Scientist: What sort of surface does the binder cover on this target?

Colleague: The target is the lysine N-acyltransferase MbtK from Pseudonocardia, or possibly one domain of it. The patch is mostly loops, bordered by bits of helix and strand, and mixes aromatic, aliphatic and charged side chains. Every structure and binding outcome we discuss is predicted by computation, not measured.

Scientist: The target sequence is MTVGRTGPALGLRPPLPRSTGAWTFRTAQPVTPDLDLVHAWMNDPDVARFWDQAWSREAWREELSAQLADGPAHPCIVERGGLPFAYLELYWSAQHAIAAHYPARDGDVGVHIALGDPAARGAGRGSALLRDTARGVCAVTPGCTRVFAEPDAGNRAARGAFGRAGFHELGEIELAHKRAALVVHTTDPAEVAALRREVVTHPR

The starting nanobody, numbered sequentially rather than by an antibody scheme, is QVQLVESGGGLVQPGRSLRLSCAASGYTLRRKAMAWYRQAPGKQRELVASITRTYYLKYADSVKGRFTISRDNGKNTVYLQMNSLKPEDTAVYYCNVLSDSYWGQGTQVTVSS

A model of the two together, with the target as the first chain:
Amino acid sequence: MTVGRTGPALGLRPPLPRSTGAWTFRTAQPVTPDLDLVHAWMNDPDVARFWDQAWSREAWREELSAQLADGPAHPCIVERGGLPFAYLELYWSAQHAIAAHYPARDGDVGVHIALGDPAARGAGRGSALLRDTARGVCAVTPGCTRVFAEPDAGNRAARGAFGRAGFHELGEIELAHKRAALVVHTTDPAEVAALRREVVTHPR
Amino acid sequence: QVQLVESGGGLVQPGRSLRLSCAASGYTLRRKAMAWYRQAPGKQRELVASITRTYYLKYADSVKGRFTISRDNGKNTVYLQMNSLKPEDTAVYYCNVLSDSYWGQGTQVTVSS
């Protein structure tokens, strides 16, 4: 029995956006082919530089299996035009370390993204995916009006991509493993100023 | 040899705070899911909070909003910040590496008037 789960259930993990247009969103499985895609993409030096998850194939199998069994993250393969394009993790941000840095709500969703196709990393497709993901998450997730991310503060390309995707920067925060720019895509842009005032760089 | 050492327990009044630490030696916590458990006299050990190597968190319902688990991989240490303590939080608190069944010796927390 999984006794001791926190808060009212929105589900173990955020639902995936509906597949629309060029994008297909599907749960990453801890077997071939998905395992091999994630393993290869996470070991790409350009991805690993910021994710720091260039683990063995077996370690990735264990991680994906654990996420699927227990949440709060939803590992996802994104395809564009039927071809693997990106790895996403959608997660309840109230169940992530970032929750100590802002007034988190149970329905807040966070996103981590790694672009698998190196050719896509300068073509604006990452921003399109981020925008469509944020909109799609809010459309399918009851009570979700806000999608967060925390790119490394030194990752200027990612911060630019989030900005082009309609995310607003709330401030830089100090996480145990990195300094990050906390960003939000919200259905209520009026709240951005208030969120900026509430961001805590170093939580007590 | 692998060693987990809990510290920071003590006797406190209700409503006060304590911060527990779990320092590891002979073992690198960076790649492991870590948890705090507690055991009150005559009761089974129960999960209080856990944190994955990728910073996803879980809390027991009884502590959500009051307790915060965190990790500092550079110091090879896991923390439990316990705010708004209640008498029901009285227990020995243990840290644990979830995948490998390593346990510390525990630290006593007593919340009493």
């Amino acid at each position: 029995m999984t006794v001791g789960r926190t808060g009212p259930a929105l589900g173990l993990r955020p639902p995936l956006p509906r597949s629309t247009g060029a994008w297909t969103f599907r749960t990453a499985q801890p077997v071939t082919p998905d395992l091999d895609l994630v393993h290869a993409w996470m070991n790409d030096p350009d991805v690993a530089r910021f994710w720091d998850q260039a683990w063995s194939r077996e370690a990735w199998r264990e991680e994906l299996s654990a996420q699927l069994a227990d949440g709060p993250a939803h590992p996802c393969i994104v395809e564009r035009g039927g071809l693997p394009f990106a790895y996403l993790e959608l997660y309840w941000s109230a169940q992530h370390a970032i929750a100590a840095h802002y007034p988190a709500r149970d329905g807040d969703v966070g996103v981590h993204i790694a672009l698998g196709d190196p050719a896509a990393r300068g073509a604006g497709r990452g921003s399109a995916l981020l925008r469509d993901t944020a909109r799609g998450v809010c459309a399918v997730t009851p009570g979700c009006t806000r999608v967060f991310a925390e790119p490394d503060a030194g990752n200027r390309a990612a911060r630019g991509a989030f900005g082009r995707a309609g995310f607003h920067e709330l401030g830089e925060i100090e996480l145990a493993h990195k300094r990050a720019a906390l960003v939000v895509h919200t259905t209520d842009p009026a709240e951005v100023a208030a969120l900026r005032r509430e961001v805590v760089t170093h939580p007590r | 040899q692998v060693q987990l050492v809990e510290s920071g327990g003590g006797l406190v009044q209700p409503g006060r705070s304590l911060r527990l630490s779990c320092a590891a030696s002979g073992y690198t916590l960076r790649r492991k899911a870590m948890a705090w458990y507690r055991q009150a006299p005559g009761k089974q050990r129960e999960l209080v909070a856990s944190i994955t190597r990728t910073y996803y968190l879980k809390y027991a319902d009884s502590v959500k909003g009051r307790f915060t688990i965190s990790r500092d991989n550079g110091k090879n240490t896991v923390y439990l910040q316990m705010n708004s303590l209640k008498p029901e939080d009285t227990a020995v608190y243990y840290c644990n590496v979830l995948s490998d069944s390593y346990w510390g010796q525990g630290t006593q927390v007593t919340v009493s008037s």

Each round edits the template, the best design so far. What about R31S/R53N/L57T/Y59L, one edit in CDR1 and three in CDR2?

Colleague: The starting design has no reliable placement on the target, so the old residues have no known partners. The variant scores below it and cannot be placed either, which leaves no contacts to explain the difference.

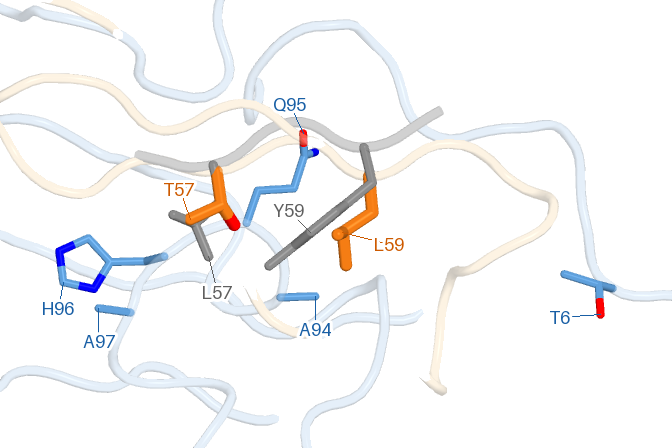
Binder edits L57T and Y59L near target A94, Q95, H96 and A97, with old side chains gray, new ones orange and target residues blue. Only one of the repeated predictions is pictured each time, with dashes for its possible hydrogen bonds; only those that persist from model to model count as bonds in the text.

Scientist: And L57V alone, from the same start?

Colleague: Again, the leucine has no contacts we can trust. Predicted binding is improved, and this becomes the template. A defined pose appears, with V57 packing against target Q95 and H96 and making a backbone-to-backbone hydrogen bond to Q95. Valine favors an extended backbone, which may help CDR2 lie along that loop.

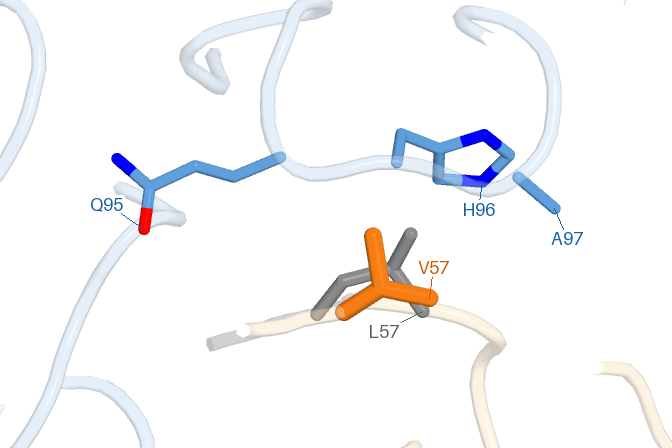
Binder edit L57V beside target Q95, H96 and A97.

Scientist: What does R53I/Y56N/K58G do to CDR2?

Colleague: Binder R53 rests on target W55, while K58 only grazes target D70 and Q95. Binder Y56 nestles among target P72, A73, Y91 and H96 and hydrogen-bonds to E89. Predicted affinity falls sharply, and the pose becomes uncertain. Asparagine probably cannot replace the ring's broad contact, though the three edits cannot be separated.

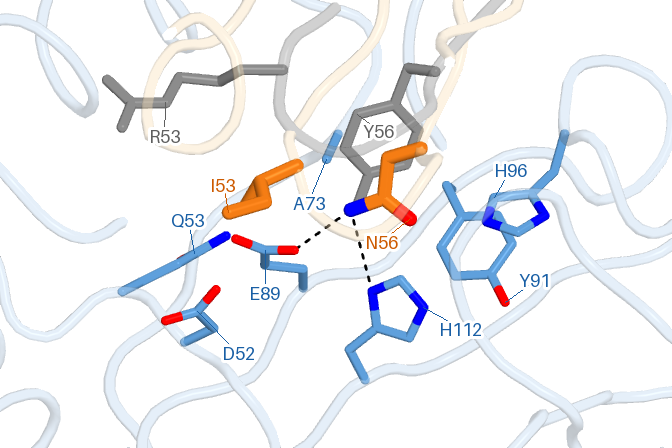
Binder edits Y56N and R53I amid target D52, Q53, A73, E89, Y91 and H96.

Scientist: How about R30K/T54S/Y55F/Y56R?

Colleague: Binder R30, in CDR1, forms a salt bridge with target D52. T54 touches target W55 and hydrogen-bonds to E63. Binder Y55 lies against target H96 and H177, its backbone bonded to that of A97, and Y56 sits as before. The variant is expected to be a much weaker binder, with no dependable pose. Three edits are conservative, so I suspect the charged arginine replacing the ring at 56, but that is an inference.

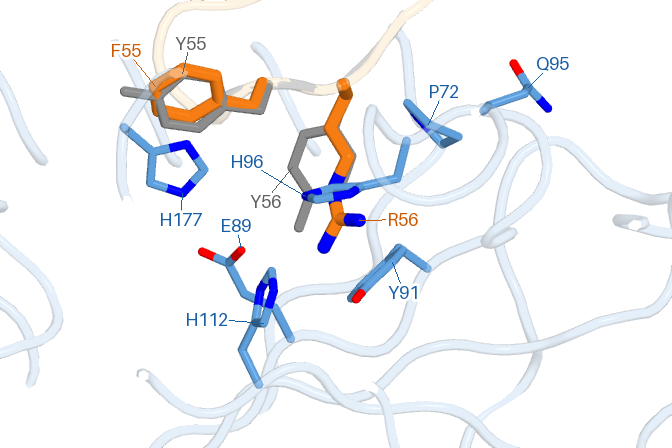
Binder edits Y56R and Y55F, overlaid on the template's pose, near target P72, E89, Y91, H96 and H177.

Scientist: And R53Q/Y55W/Y56S?

Colleague: These replace the arginine on target W55 and both tyrosines flanking target H96. The design scores far below the template and has no settled position. Serine would leave much of the space at 56 empty, and tryptophan may crowd 55. Either could be responsible, as could the lost charge at 53.

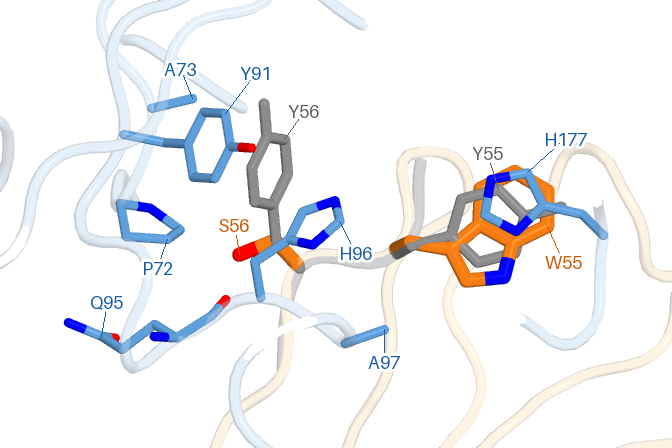
Binder edits Y56S and Y55W, overlaid on the template's pose, near target P72, A73, Y91, H96 and H177.

Scientist: What happens with Y55L by itself?

Colleague: That tyrosine has the H96 and H177 contacts and the backbone bond to target A97. Predicted affinity rises, so the edit is carried forward. Leucine keeps all three and adds packing against target A97, L175 and A176. The binder's framework also joins in: S70 meets target P203, R71 meets A176, and N73 makes a backbone hydrogen bond with A176. A compact hydrophobic side chain seems to let the two surfaces settle closer.

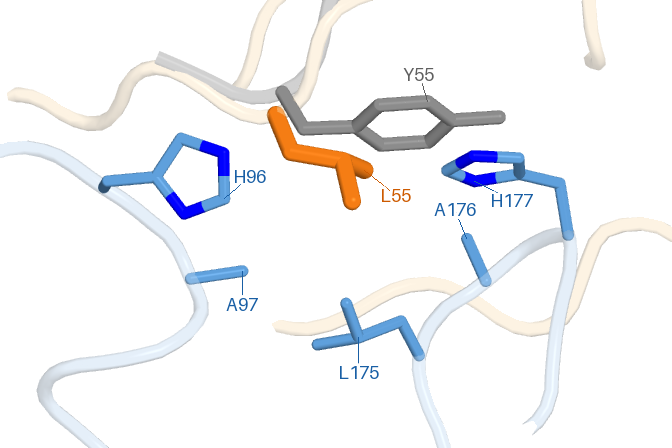
Binder edit Y55L among target H96, A97, L175, A176 and H177.

Scientist: And L55G?

Colleague: The leucine spans two target segments, H96 to A97 and L175 to H177. With glycine, predicted binding is greatly reduced and no convincing pose remains. Glycine could still offer the backbone bond, so the likely costs are the missing side chain and a floppier loop.

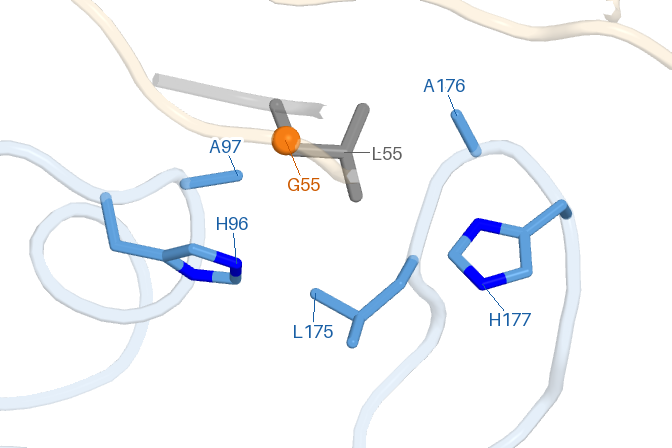
Binder edit L55G beside target H96, A97, L175, A176 and H177.

Scientist: What about R53K/Y56F/L98P?

Colleague: R53 still leans on target W55, and Y56 has its four packing partners plus the hydrogen bond to target E89. L98, in CDR3, has no consistent partner. This is expected to be a stronger binder, and all three edits enter the template. K53 stays on W55 and gains a salt bridge to target E63. F56 keeps the packing without the hydrogen bond, so the hydroxyl looks dispensable, and P98 stays off the target. The salt bridge may explain the gain, but no edit is isolated.

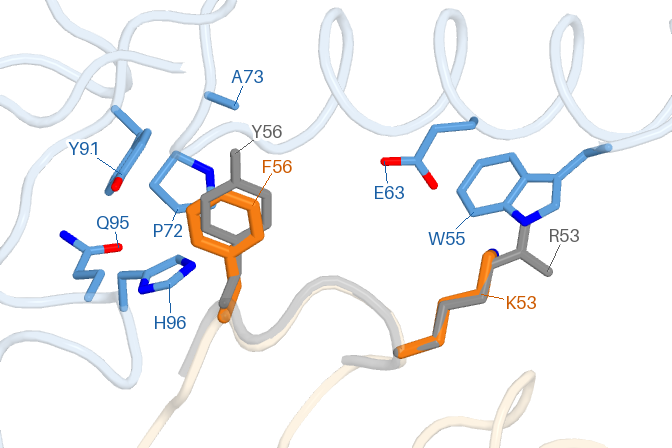
Binder edits Y56F and R53K with target W55, E63, P72, A73, Y91 and H96.

Scientist: Over in CDR1, how does R30Y fare?

Colleague: R30 supplies the salt bridge to target D52. The variant scores below the template. Tyrosine hydrogen-bonds to D52 and binder R31 takes over the salt bridge, but binder K53 loses its own to target E63. A positive charge at 30 may satisfy D52 without disturbing the neighboring loop.

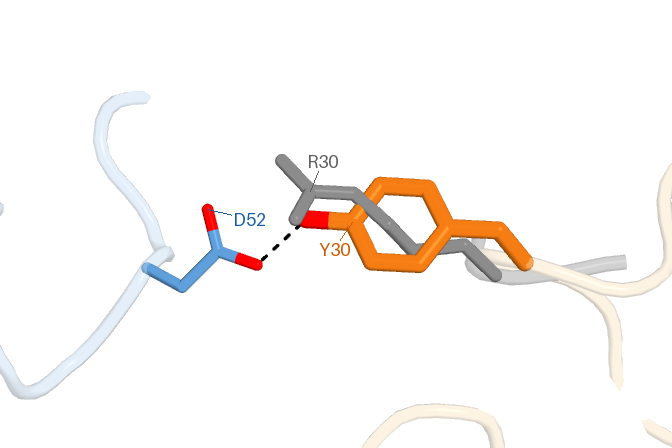
Binder edit R30Y next to target D52.

Scientist: And S101N, in CDR3?

Colleague: The serine makes no lasting contact with the target. Predicted binding is essentially unchanged, and the template stays. Asparagine finds no partner either, as fits a polar swap away from the interface.

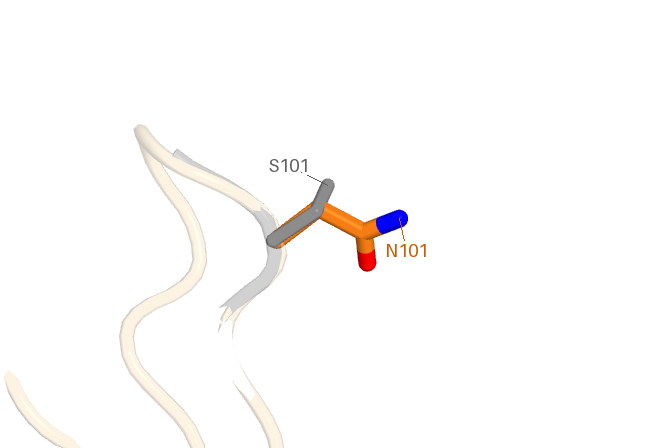
Binder edit S101N, with no target residue near enough to show.

Scientist: What comes of L55Y/F56Y/V57L/S99D?

Colleague: Binder L55, F56 and V57 all pack around target H96, while S99 has no regular contact. Predicted affinity falls a long way, although a pose survives. Y56 regains the bond to target E89, L57 holds on to Q95 and H96, and binder K58 gains a salt bridge with target D70. D99 stays uninvolved. However, Y55 gives up the packing on target A97, L175 and A176, and both the K53 salt bridge and the N73 backbone bond disappear. That largely reverses what Y55L brings, so 55 probably accounts for part of the drop.

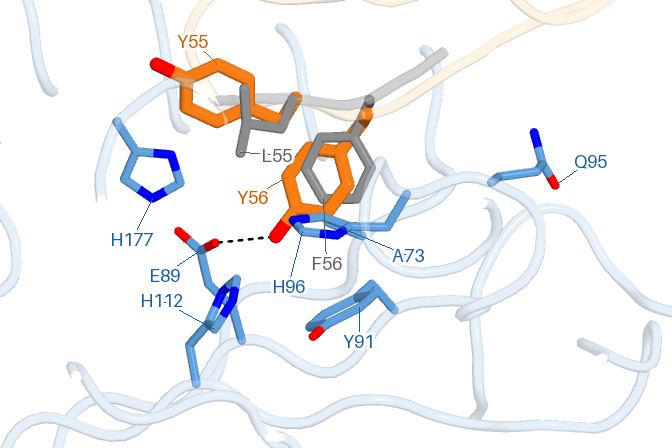
Binder edits F56Y and L55Y near target A73, E89, Y91, H96 and H177.

Scientist: How about V57F alone?

Colleague: Valine sits against target Q95 and H96, with its backbone bonded to Q95. The phenylalanine version is expected to bind much more weakly, and its placement is unreliable. The ring may be too bulky where the backbones must approach closely. Leucine can fit here in some designs, so the position seems to allow only modest size.

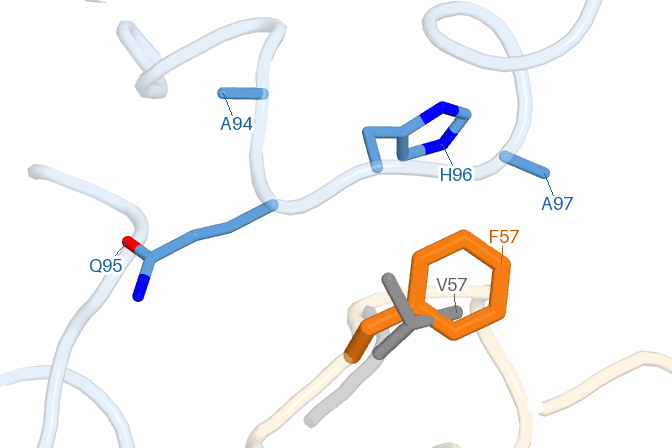
Binder edit V57F beside target A94, Q95, H96 and A97.

Scientist: What about L29I/R30K/R31G/A33D, all in CDR1?

Colleague: R30 pairs with target D52, R31 just brushes target W55, and L29 and A33 have no stable contacts. Predicted binding is improved, and the template takes all four. K30 preserves the salt bridge, while I29, G31 and D33 have no steady hold on the target. Binder N73 even loses some packing on target A176, though its hydrogen bond remains. The contacts do not explain this gain.

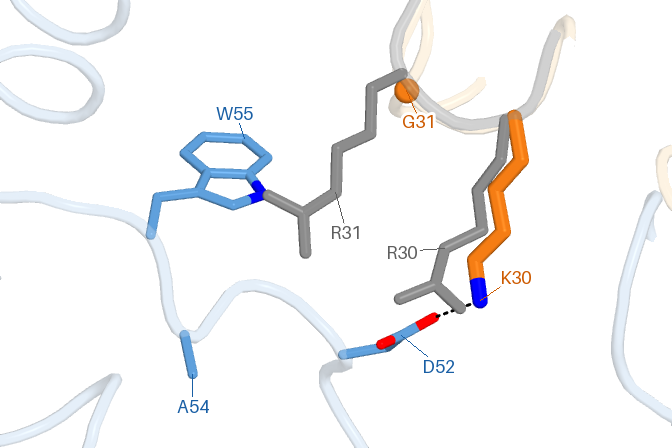
Binder edits R30K and R31G near target D52, A54 and W55.

Scientist: And T54R/F56Y/V57L/S101N?

Colleague: T54 rests on target W55, F56 lies among target P72, A73, Y91 and H96, V57 holds Q95 and H96, and S101 is off the interface. Predicted affinity falls. Yet R54 makes salt bridges to target E63 and E89, hydrogen-bonds to Q53 and H96, and packs on Q53 and W55. Y56 bonds to E89 too, L57 keeps valine's contacts, and N101 stays free. Burying polar groups costs them their water, which may outweigh the new bonds. Leucine at 57 may also contribute, since it scores below valine in the starting design.

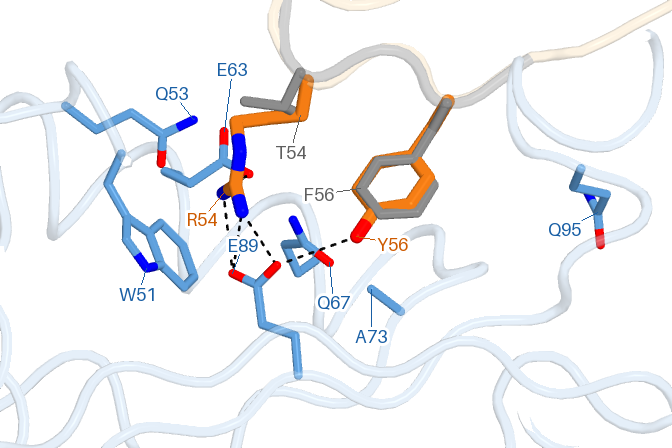
Binder edits F56Y and T54R amid target Q53, E63, A73, E89 and Q95.

Scientist: What does F56S do on its own?

Colleague: It removes the ring that touches target P72, A73, Y91 and H96. The design scores far below the template. The binder adopts a different pose, in which S56 has no persistent contact. This single edit suggests that the ring anchors the binding mode, and it fits the earlier declines whenever 56 is not aromatic.

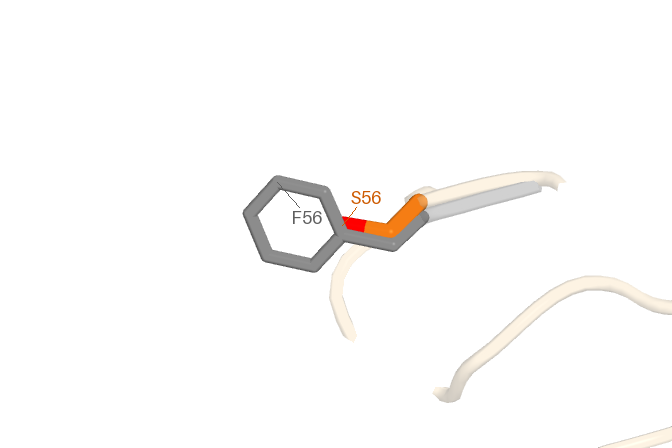
Binder edit F56S, with the two designs superimposed and no target residue near enough to show.

Scientist: And L55S/F56M/V57E?

Colleague: L55 packs on target H96, L175 and A176, F56 occupies its usual site, and V57 lies along Q95 and H96. Predicted binding is heavily reduced. The pose changes, and none of the three new residues keeps a steady contact. Two polar side chains and a flexible methionine probably cannot reproduce the shaped hydrophobic surface around H96.

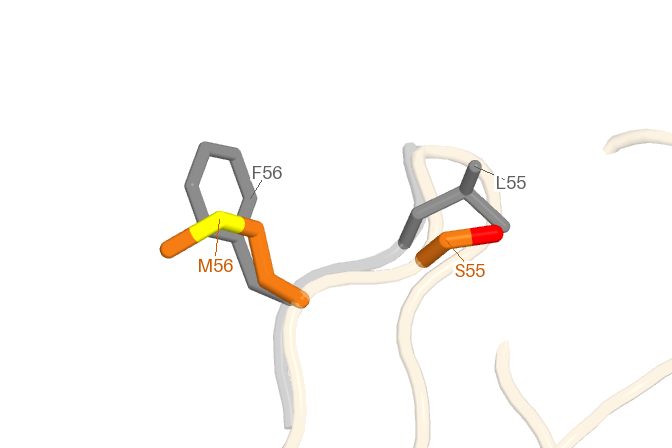
Binder edits L55S and F56M, with the two designs superimposed and no target residue near enough to show.

Scientist: Which design comes out best overall?

Colleague: The one carrying L29I/R30K/R31G/A33D/R53K/Y55L/Y56F/L57V/L98P. It is expected to be a far stronger binder than the start, and its interface is predicted with confidence. Its sequence is QVQLVESGGGLVQPGRSLRLSCAASGYTIKGKDMAWYRQAPGKQRELVASITKTLFVKYADSVKGRFTISRDNGKNTVYLQMNSLKPEDTAVYYCNVPSDSYWGQGTQVTVSS

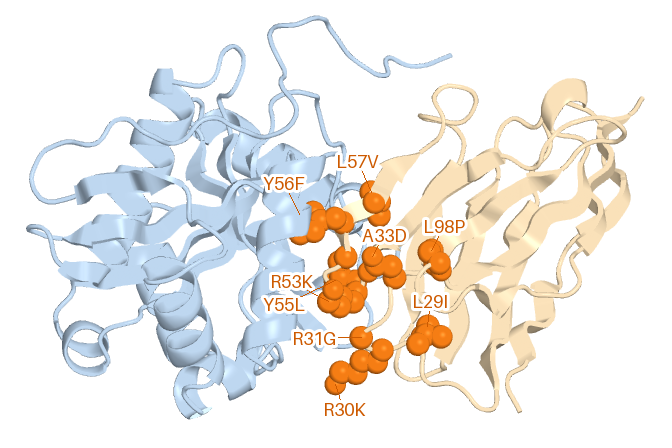
The whole final complex, with the target pale blue, the binder pale orange and side chains that differ from the start as orange spheres.

Scientist: So what does this target want from a binder?

Colleague: The predictions favor three hydrophobic CDR2 residues gathered around target H96. Binder position 55 does best with leucine, reaching target L175 and A176. Position 56 wants an aromatic ring against target P72, A73 and Y91, and 57 does best with a compact valine. Backbone hydrogen bonds from 55 and 57 to target A97 and Q95 align the loop.

Around that core, they favor a positive charge at binder 30 for target D52, and retain lysine at 53 for target W55 and E63 and threonine at 54 on W55. Framework S70, R71 and N73 extend the interface to target P203 and A176, while the CDR3 positions tried make no steady contact. They argue against glycine or a return to tyrosine at 55, a small polar residue at 56, a bulky ring at 57, and adding polar bonds at the expense of the core's fit.